A phenylalanine on a strand near the target's C-terminus sits at the heart of this site, between a hydrophobic helical patch and backbone groups available for strand pairing. The target is a bacterial histidine phosphatase family protein, possibly a single domain of it, and its partner is a 66-residue minibinder.

Target sequence: MNLLMVRHGEIPSNVKKIYAGKSPEELTARGVIQARETAEKLKGLNAHALYSSPVKRALQTAEIIGRKIRKNVLLDDAFREMELGPWEGLSENNVARMYPMEWSIWKDRPAELELLGRETLSELLERVLTGIRNIYRYGSSRNIVVVTHVAVIRVLLLWRAKKRLNLYKTIHVPNAGVFEIGIDTRP

Starting binder: MLTLEEFEAEFKKNGFNPKYVYVFYSLYILNADGDDSLRITFRVADMSDDEQRRAAEIFGLEFVER

This is the structural model for those sequences.
């Protein structure tokens, strides 16, 4: 299976450095342009299916892609953003001030952060891998597109590369960026 | 293996858009010590396929034709 993971286009919280979480924010004008450019890059793709996180920003991005590649968007909650708990809606600066110990752990050893109401990176990875098992298709010619979020893409890339989850912060995922991974066996 | 500073210098020396240095360094890290079955690639919406192919050749990354 070839899995094409797309991060949603830009939203206002991305510009403001705010943890968006479950926010119903829509794409910015730049975010719409980003999604259209990505859709054009995928135009010649023979996609087997197009999945999306149900979160508005991901769904909007997936709808733009789906029109270009002529695929209906299938919603799958397994690909929603990481549960951020008390950090949802806070800026990075506010988190650093209000949660200084947890912020230090998040910067240096992100896989070790435990906070009530928040997913750990291991819990997130388990949820994402369950989603991947459910959509899995045997064969290297099977292209599946999933429109999702930064945390989902980061943990899946680290898992596929057999890298430690503590490397989470080193993985850069641009808005509307497309990562392709080959998955040869059902995870 | 290149450090981020060394990678950034090489990336700019080869004329790549510096806004992509960190995502390409991420691919460089992810593919380090990987075998030939490790298929992690990135598509930049506003970078040509020729430019992406050239970057992949320079840094030993995978590029999938689409």

The binder's second helix lies against that residue, Phe179, and nearby target residues, while binder residues 39 to 43 form backbone hydrogen bonds with target Gly182, Glu180 and Val178. All structures and binding changes here come from computational prediction, with nothing measured in a laboratory. Each mutant carries one binder substitution and is compared with the parent, the best design so far.

What does a positive charge in the binder's loop, p.Leu38Arg, do?

Result: Predicted binding is about the same, and the parent stays. Leucine rests against target Arg160 and Ala161; arginine lies against Arg160 and Lys162. Packing by its long side chain may offset the repulsion between like charges.

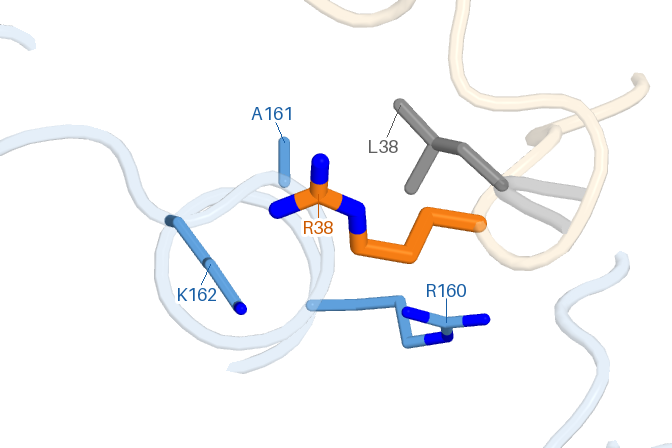
p.Leu38Arg beside target Arg160, Ala161 and Lys162, with the old side chain gray, the new one orange and target residues blue. Dashes in these pictures mark polar contacts in a single prediction; the discussion ignores those that don't recur across predictions.

How about a smaller hydrophobic residue there, p.Leu38Val?

Result: Again predicted binding hardly moves, so leucine remains. Valine still reaches target Arg160 and Ala161, and the loss of binder Arg39's contacts with target Gly182 carries no evident cost.

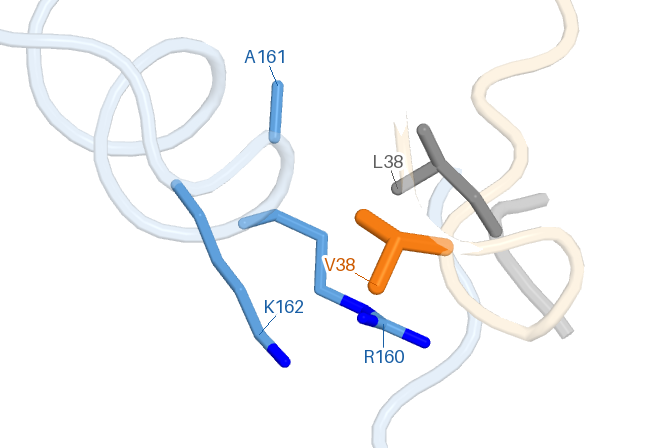
p.Leu38Val with target Arg160, Ala161 and Lys162.

What happens when p.Phe42Tyr adds a hydroxyl on the binder's first strand?

Result: Predicted binding is much stronger, and this mutant becomes the parent. Both rings lie against target Pro174, Gly177, Val178 and Phe179. Elsewhere, binder Leu38 gains a backbone hydrogen bond to target Arg160, and binder Arg43 settles against target Leu42 and Val178, while contacts with target Glu37 and Lys41 are lost. Tyrosine may seat the strand better while preserving aromatic packing.

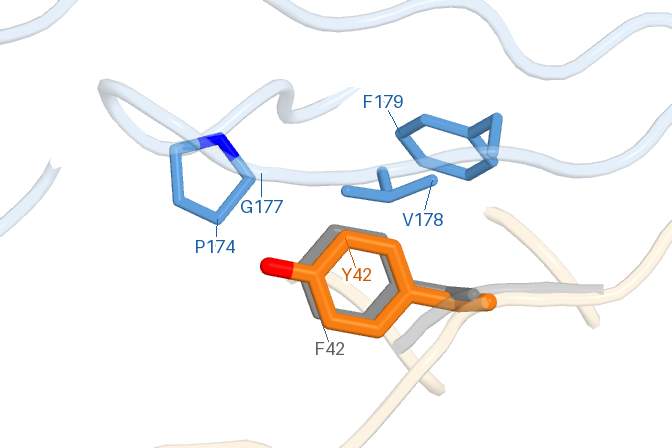
p.Phe42Tyr with target Pro174, Gly177, Val178 and Phe179.

How does an acidic loop residue, p.Ala32Glu, fare?

Result: The mutant is predicted to bind much more weakly. Alanine only grazes target Lys163, whereas glutamate forms a salt bridge with it, as does binder Asp33. However, binder Leu38 loses its hydrogen bond and Arg43 loses some packing, which may outweigh the new charge pairs.

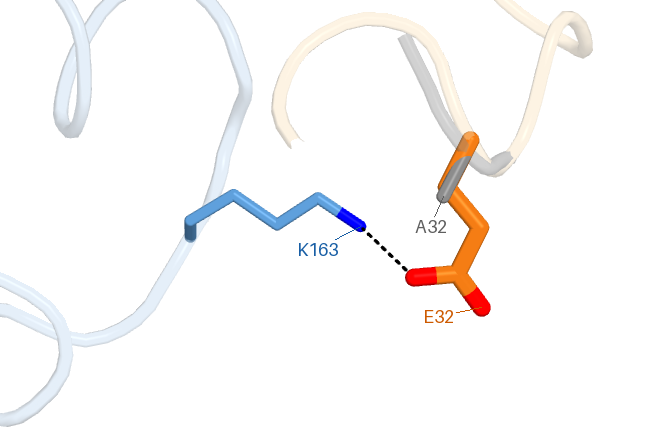
p.Ala32Glu with target Lys163.

What if p.Ile29Gly removes a side chain from the second helix?

Result: Predicted binding weakens sharply. Isoleucine merely brushes target Lys163 and Thr170, and glycine still brushes Lys163, so little direct contact is lost. Glycine probably loosens the helix, consistent with binder Ser26 and Leu30 losing their packing against target Ile171 and Leu158, respectively.

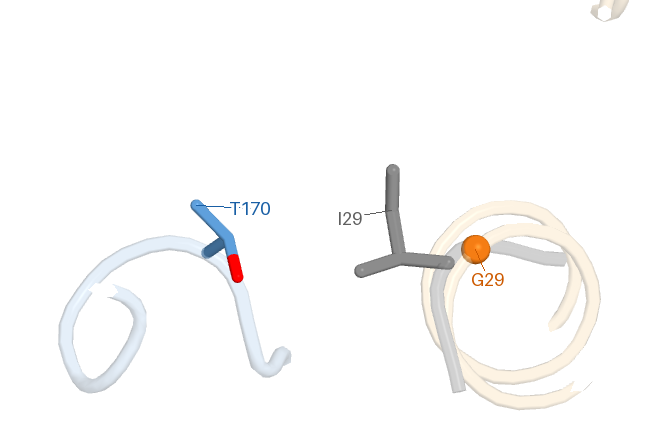
p.Ile29Gly with target Thr170.

Back on the strand, what comes of a small polar residue, p.Tyr42Asn?

Result: Predicted binding is weaker. Asparagine keeps contact with target Phe179 but gives up Pro174, Gly177 and Val178. It appears too small to cover the surface that tyrosine spans.

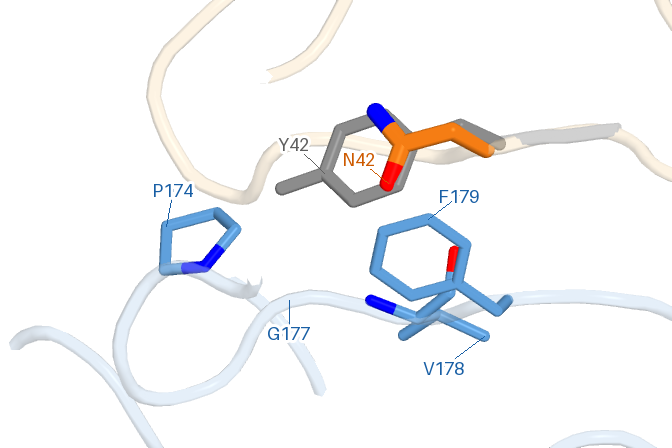
p.Tyr42Asn with target Pro174, Gly177, Val178 and Phe179.

And a different ring, p.Tyr42His?

Result: This also weakens predicted binding. Histidine retains target Pro174, Gly177 and Phe179 but misses Val178, and binder Arg39 loses its salt bridge to target Asp184. A smaller, more polar ring seems a poorer match for this largely nonpolar patch.

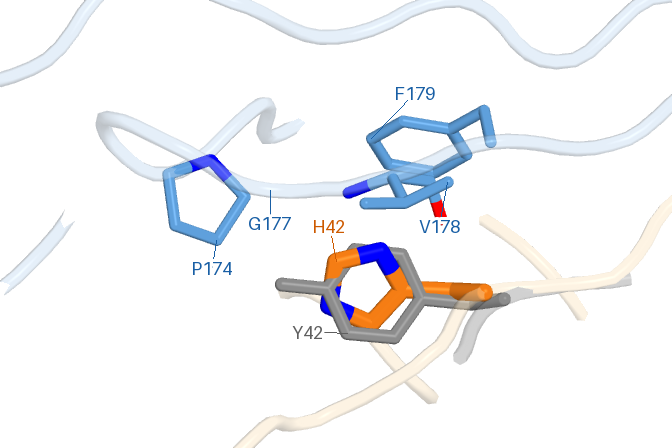
p.Tyr42His with target Pro174, Gly177, Val178 and Phe179.

What follows from p.Ser37Glu, in the loop leading to that strand?

Result: Much weaker binding is predicted. Glutamate preserves serine's backbone hydrogen bond to target Arg160 but brings a negative charge near target Asp184. Repulsion may shift the loop, where binder Leu38 loses its own hydrogen bond.

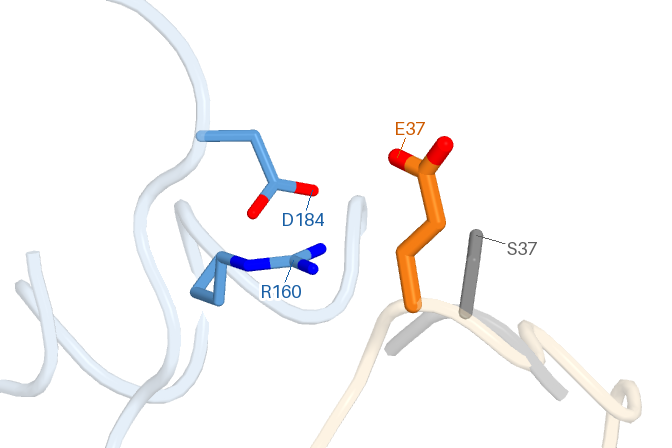
p.Ser37Glu with target Arg160 and Asp184.

How does the interface respond to p.Leu27Thr in the second helix?

Result: Predicted binding becomes far weaker. Leucine presses against target Phe179, which threonine scarcely reaches. A short, polar side chain probably leaves that aromatic ring poorly covered.

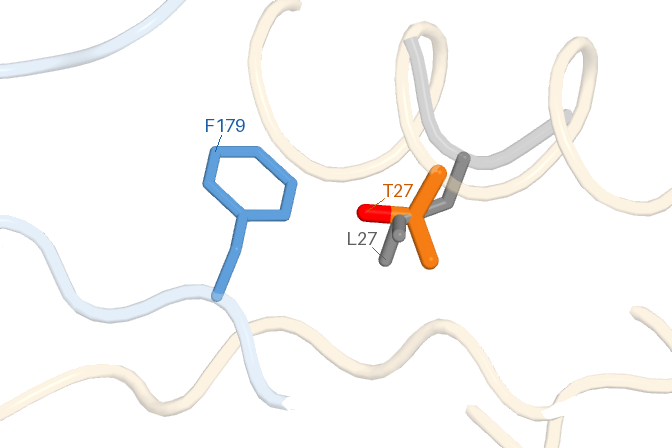
p.Leu27Thr with target Phe179.

What about threonine's nonpolar look-alike, in p.Leu27Val?

Result: Predicted binding is weaker than the parent's, though the drop is smaller than with threonine. Valine maintains contact with target Phe179, but binder Ser26 and Leu30 lose some packing. Hydrophobicity seems to help without making up for leucine's reach or shape.

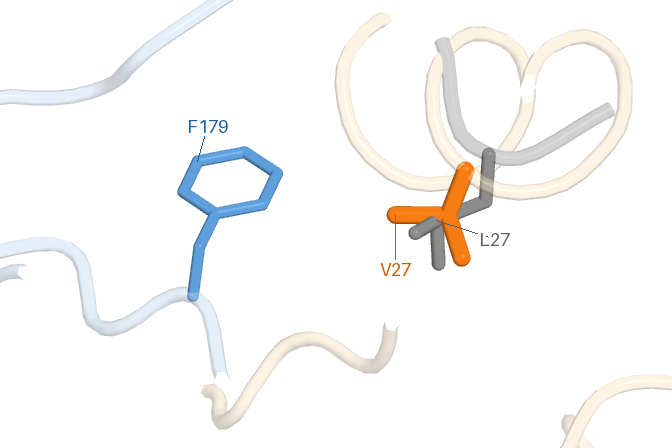
p.Leu27Val with target Phe179.

What does a charge on the strand, p.Tyr42Glu, bring?

Result: It greatly weakens predicted binding. Glutamate only skims target Pro174, Gly177 and Val178 and leaves Phe179 altogether, while binder Arg39 loses its backbone pairing with target Gly182. A carboxylate is costly to remove from water and probably gains little on this surface.

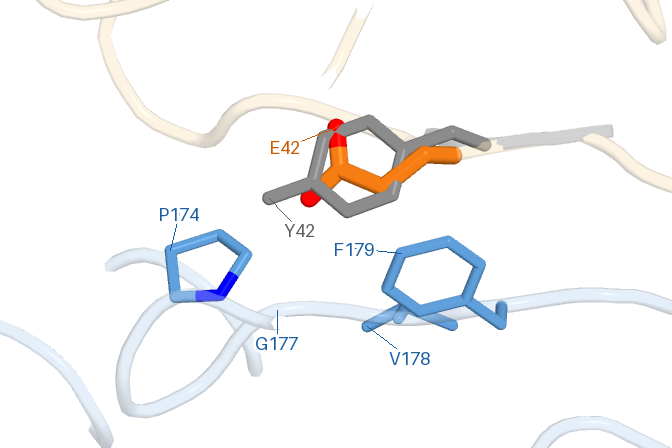
p.Tyr42Glu with target Pro174, Gly177, Val178 and Phe179.

How does an aromatic residue in the loop, p.Leu38Phe, compare?

Result: Binding is predicted to be far weaker. Phenylalanine still meets target Arg160 and Ala161, but the backbone hydrogen bond to Arg160 goes, as does binder Arg39's salt bridge to target Asp184. Since arginine and valine are tolerated, albeit in the earlier parent, the rigid ring may be the difficulty.

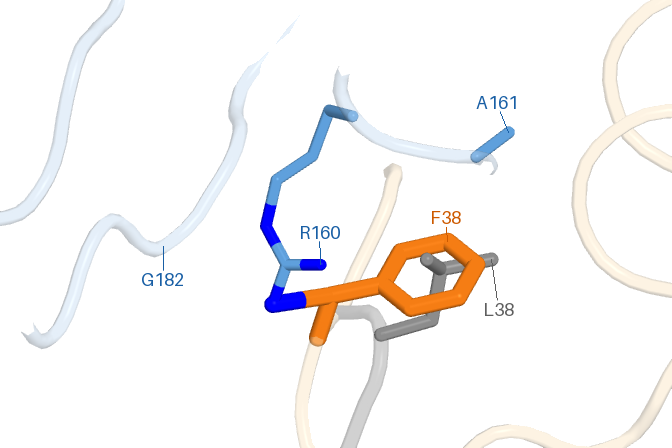
p.Leu38Phe with target Arg160, Ala161 and Gly182.

What is the effect of p.Leu30Ser in the second helix?

Result: Predicted binding is much weaker. Leucine nestles among target Leu157, Leu158, Ala161 and Ile171. With serine, the binder cannot be placed reliably, so its contacts are unknown; the likely cause is the loss of a hydrophobic anchor.

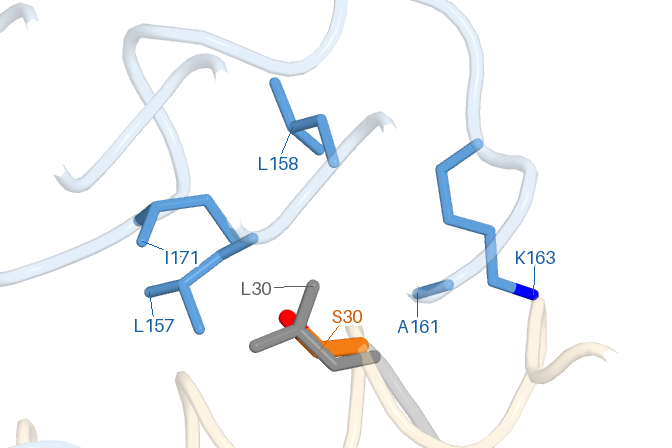
p.Leu30Ser laid onto the parent's pose, with target Leu157, Leu158, Ala161, Lys163 and Ile171.

What happens when p.Tyr22Phe removes a hydroxyl from the same helix?

Result: Predicted binding is essentially unchanged, and tyrosine stays. Either ring rests on target His172, suggesting that the hydroxyl adds little. Binder Leu38's hydrogen bond disappears here too, so its loss alone is unlikely to explain the weaker mutants.

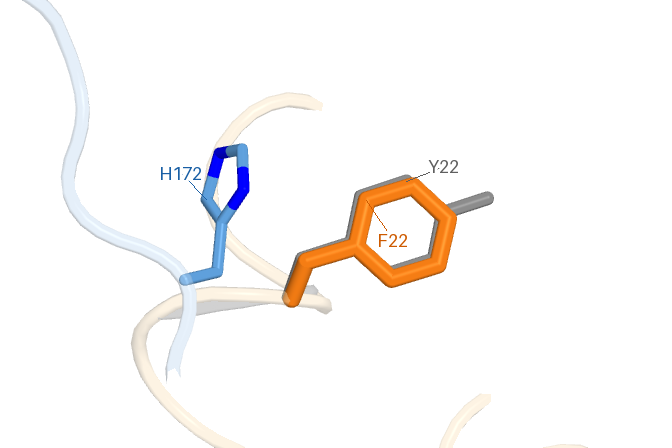
p.Tyr22Phe with target His172.

Does swapping leucine for its isomer, p.Leu27Ile, matter?

Result: Yes, predicted binding is weaker. Isoleucine still contacts target Phe179, but binder Arg43 loses packing against target Leu42 and Glu180. Like valine and threonine, isoleucine branches at the beta carbon, a shape that may suit this helical position less well.

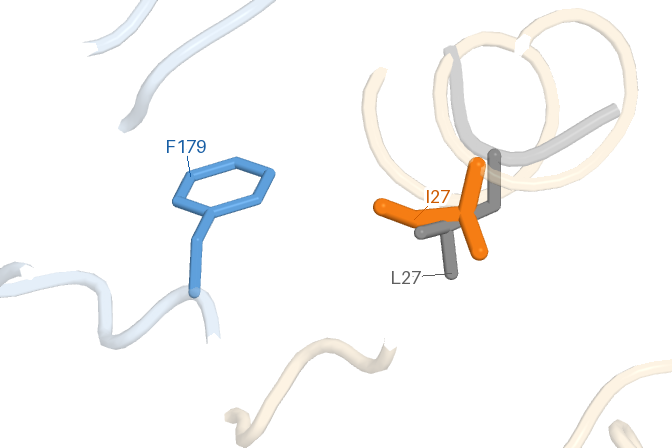
p.Leu27Ile with target Phe179.

What does p.Asp49Phe do in the binder's third helix?

Result: Predicted binding is stronger, and the substitution is kept. Neither the parent's aspartate nor the phenylalanine touches the target consistently. Binder Asp33 gains a salt bridge to target Lys163, but that also appears in several weaker mutants, so the contacts do not explain the gain.

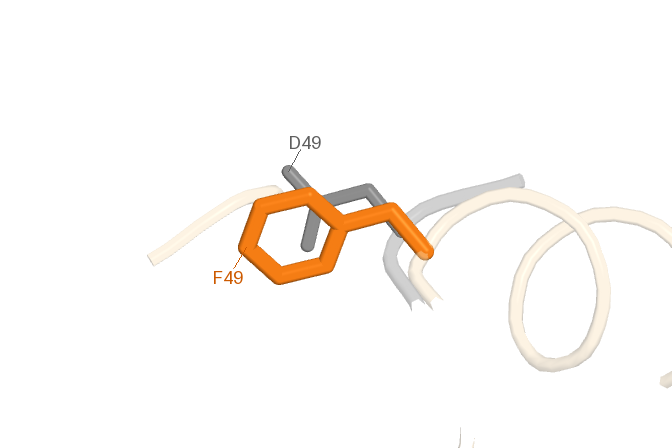
p.Asp49Phe, with no target residue close enough to be drawn.

The best design combines p.Phe42Tyr and p.Asp49Phe. Its interface is modelled with confidence, and its predicted binding is much stronger than the starting binder's.

Final binder: MLTLEEFEAEFKKNGFNPKYVYVFYSLYILNADGDDSLRITYRVADMSFDEQRRAAEIFGLEFVER

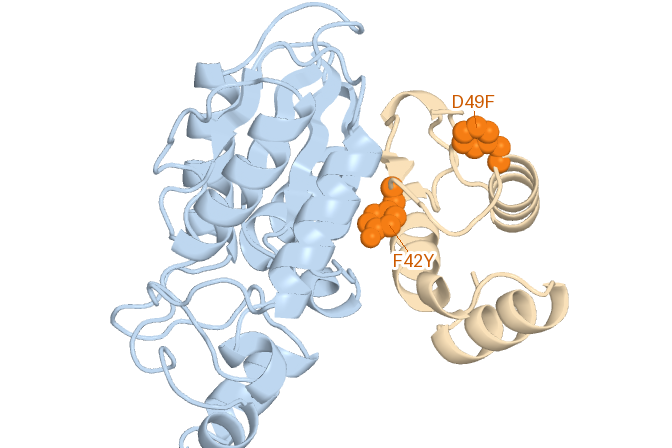
The final complex, with the target pale blue, the binder pale orange and the side chains from p.Phe42Tyr and p.Asp49Phe as orange spheres.

So what does this target want from a binder? The predictions favor a strand paired with target Val178, Glu180 and Gly182, beside a helix supplying hydrophobic side chains. Binder position 42 does best with a large aromatic ring, tyrosine above all those tried, covering target Pro174 and Gly177 through Phe179. Leucine is favored at binder position 27, against target Phe179, and at 30, in the patch around target Leu157 and Ile171. Binder position 22 accepts tyrosine or phenylalanine, 38 tolerates arginine or valine in the starting design, and 49 prefers phenylalanine to aspartate for unclear reasons.

On the binder, the predictions argue against smaller polar or acidic residues at 42, beta-branching at 27, serine at 30, glycine at 29 and phenylalanine at 38. They also disfavor glutamate at 37, near target Asp184, and at 32, even though it forms a salt bridge there.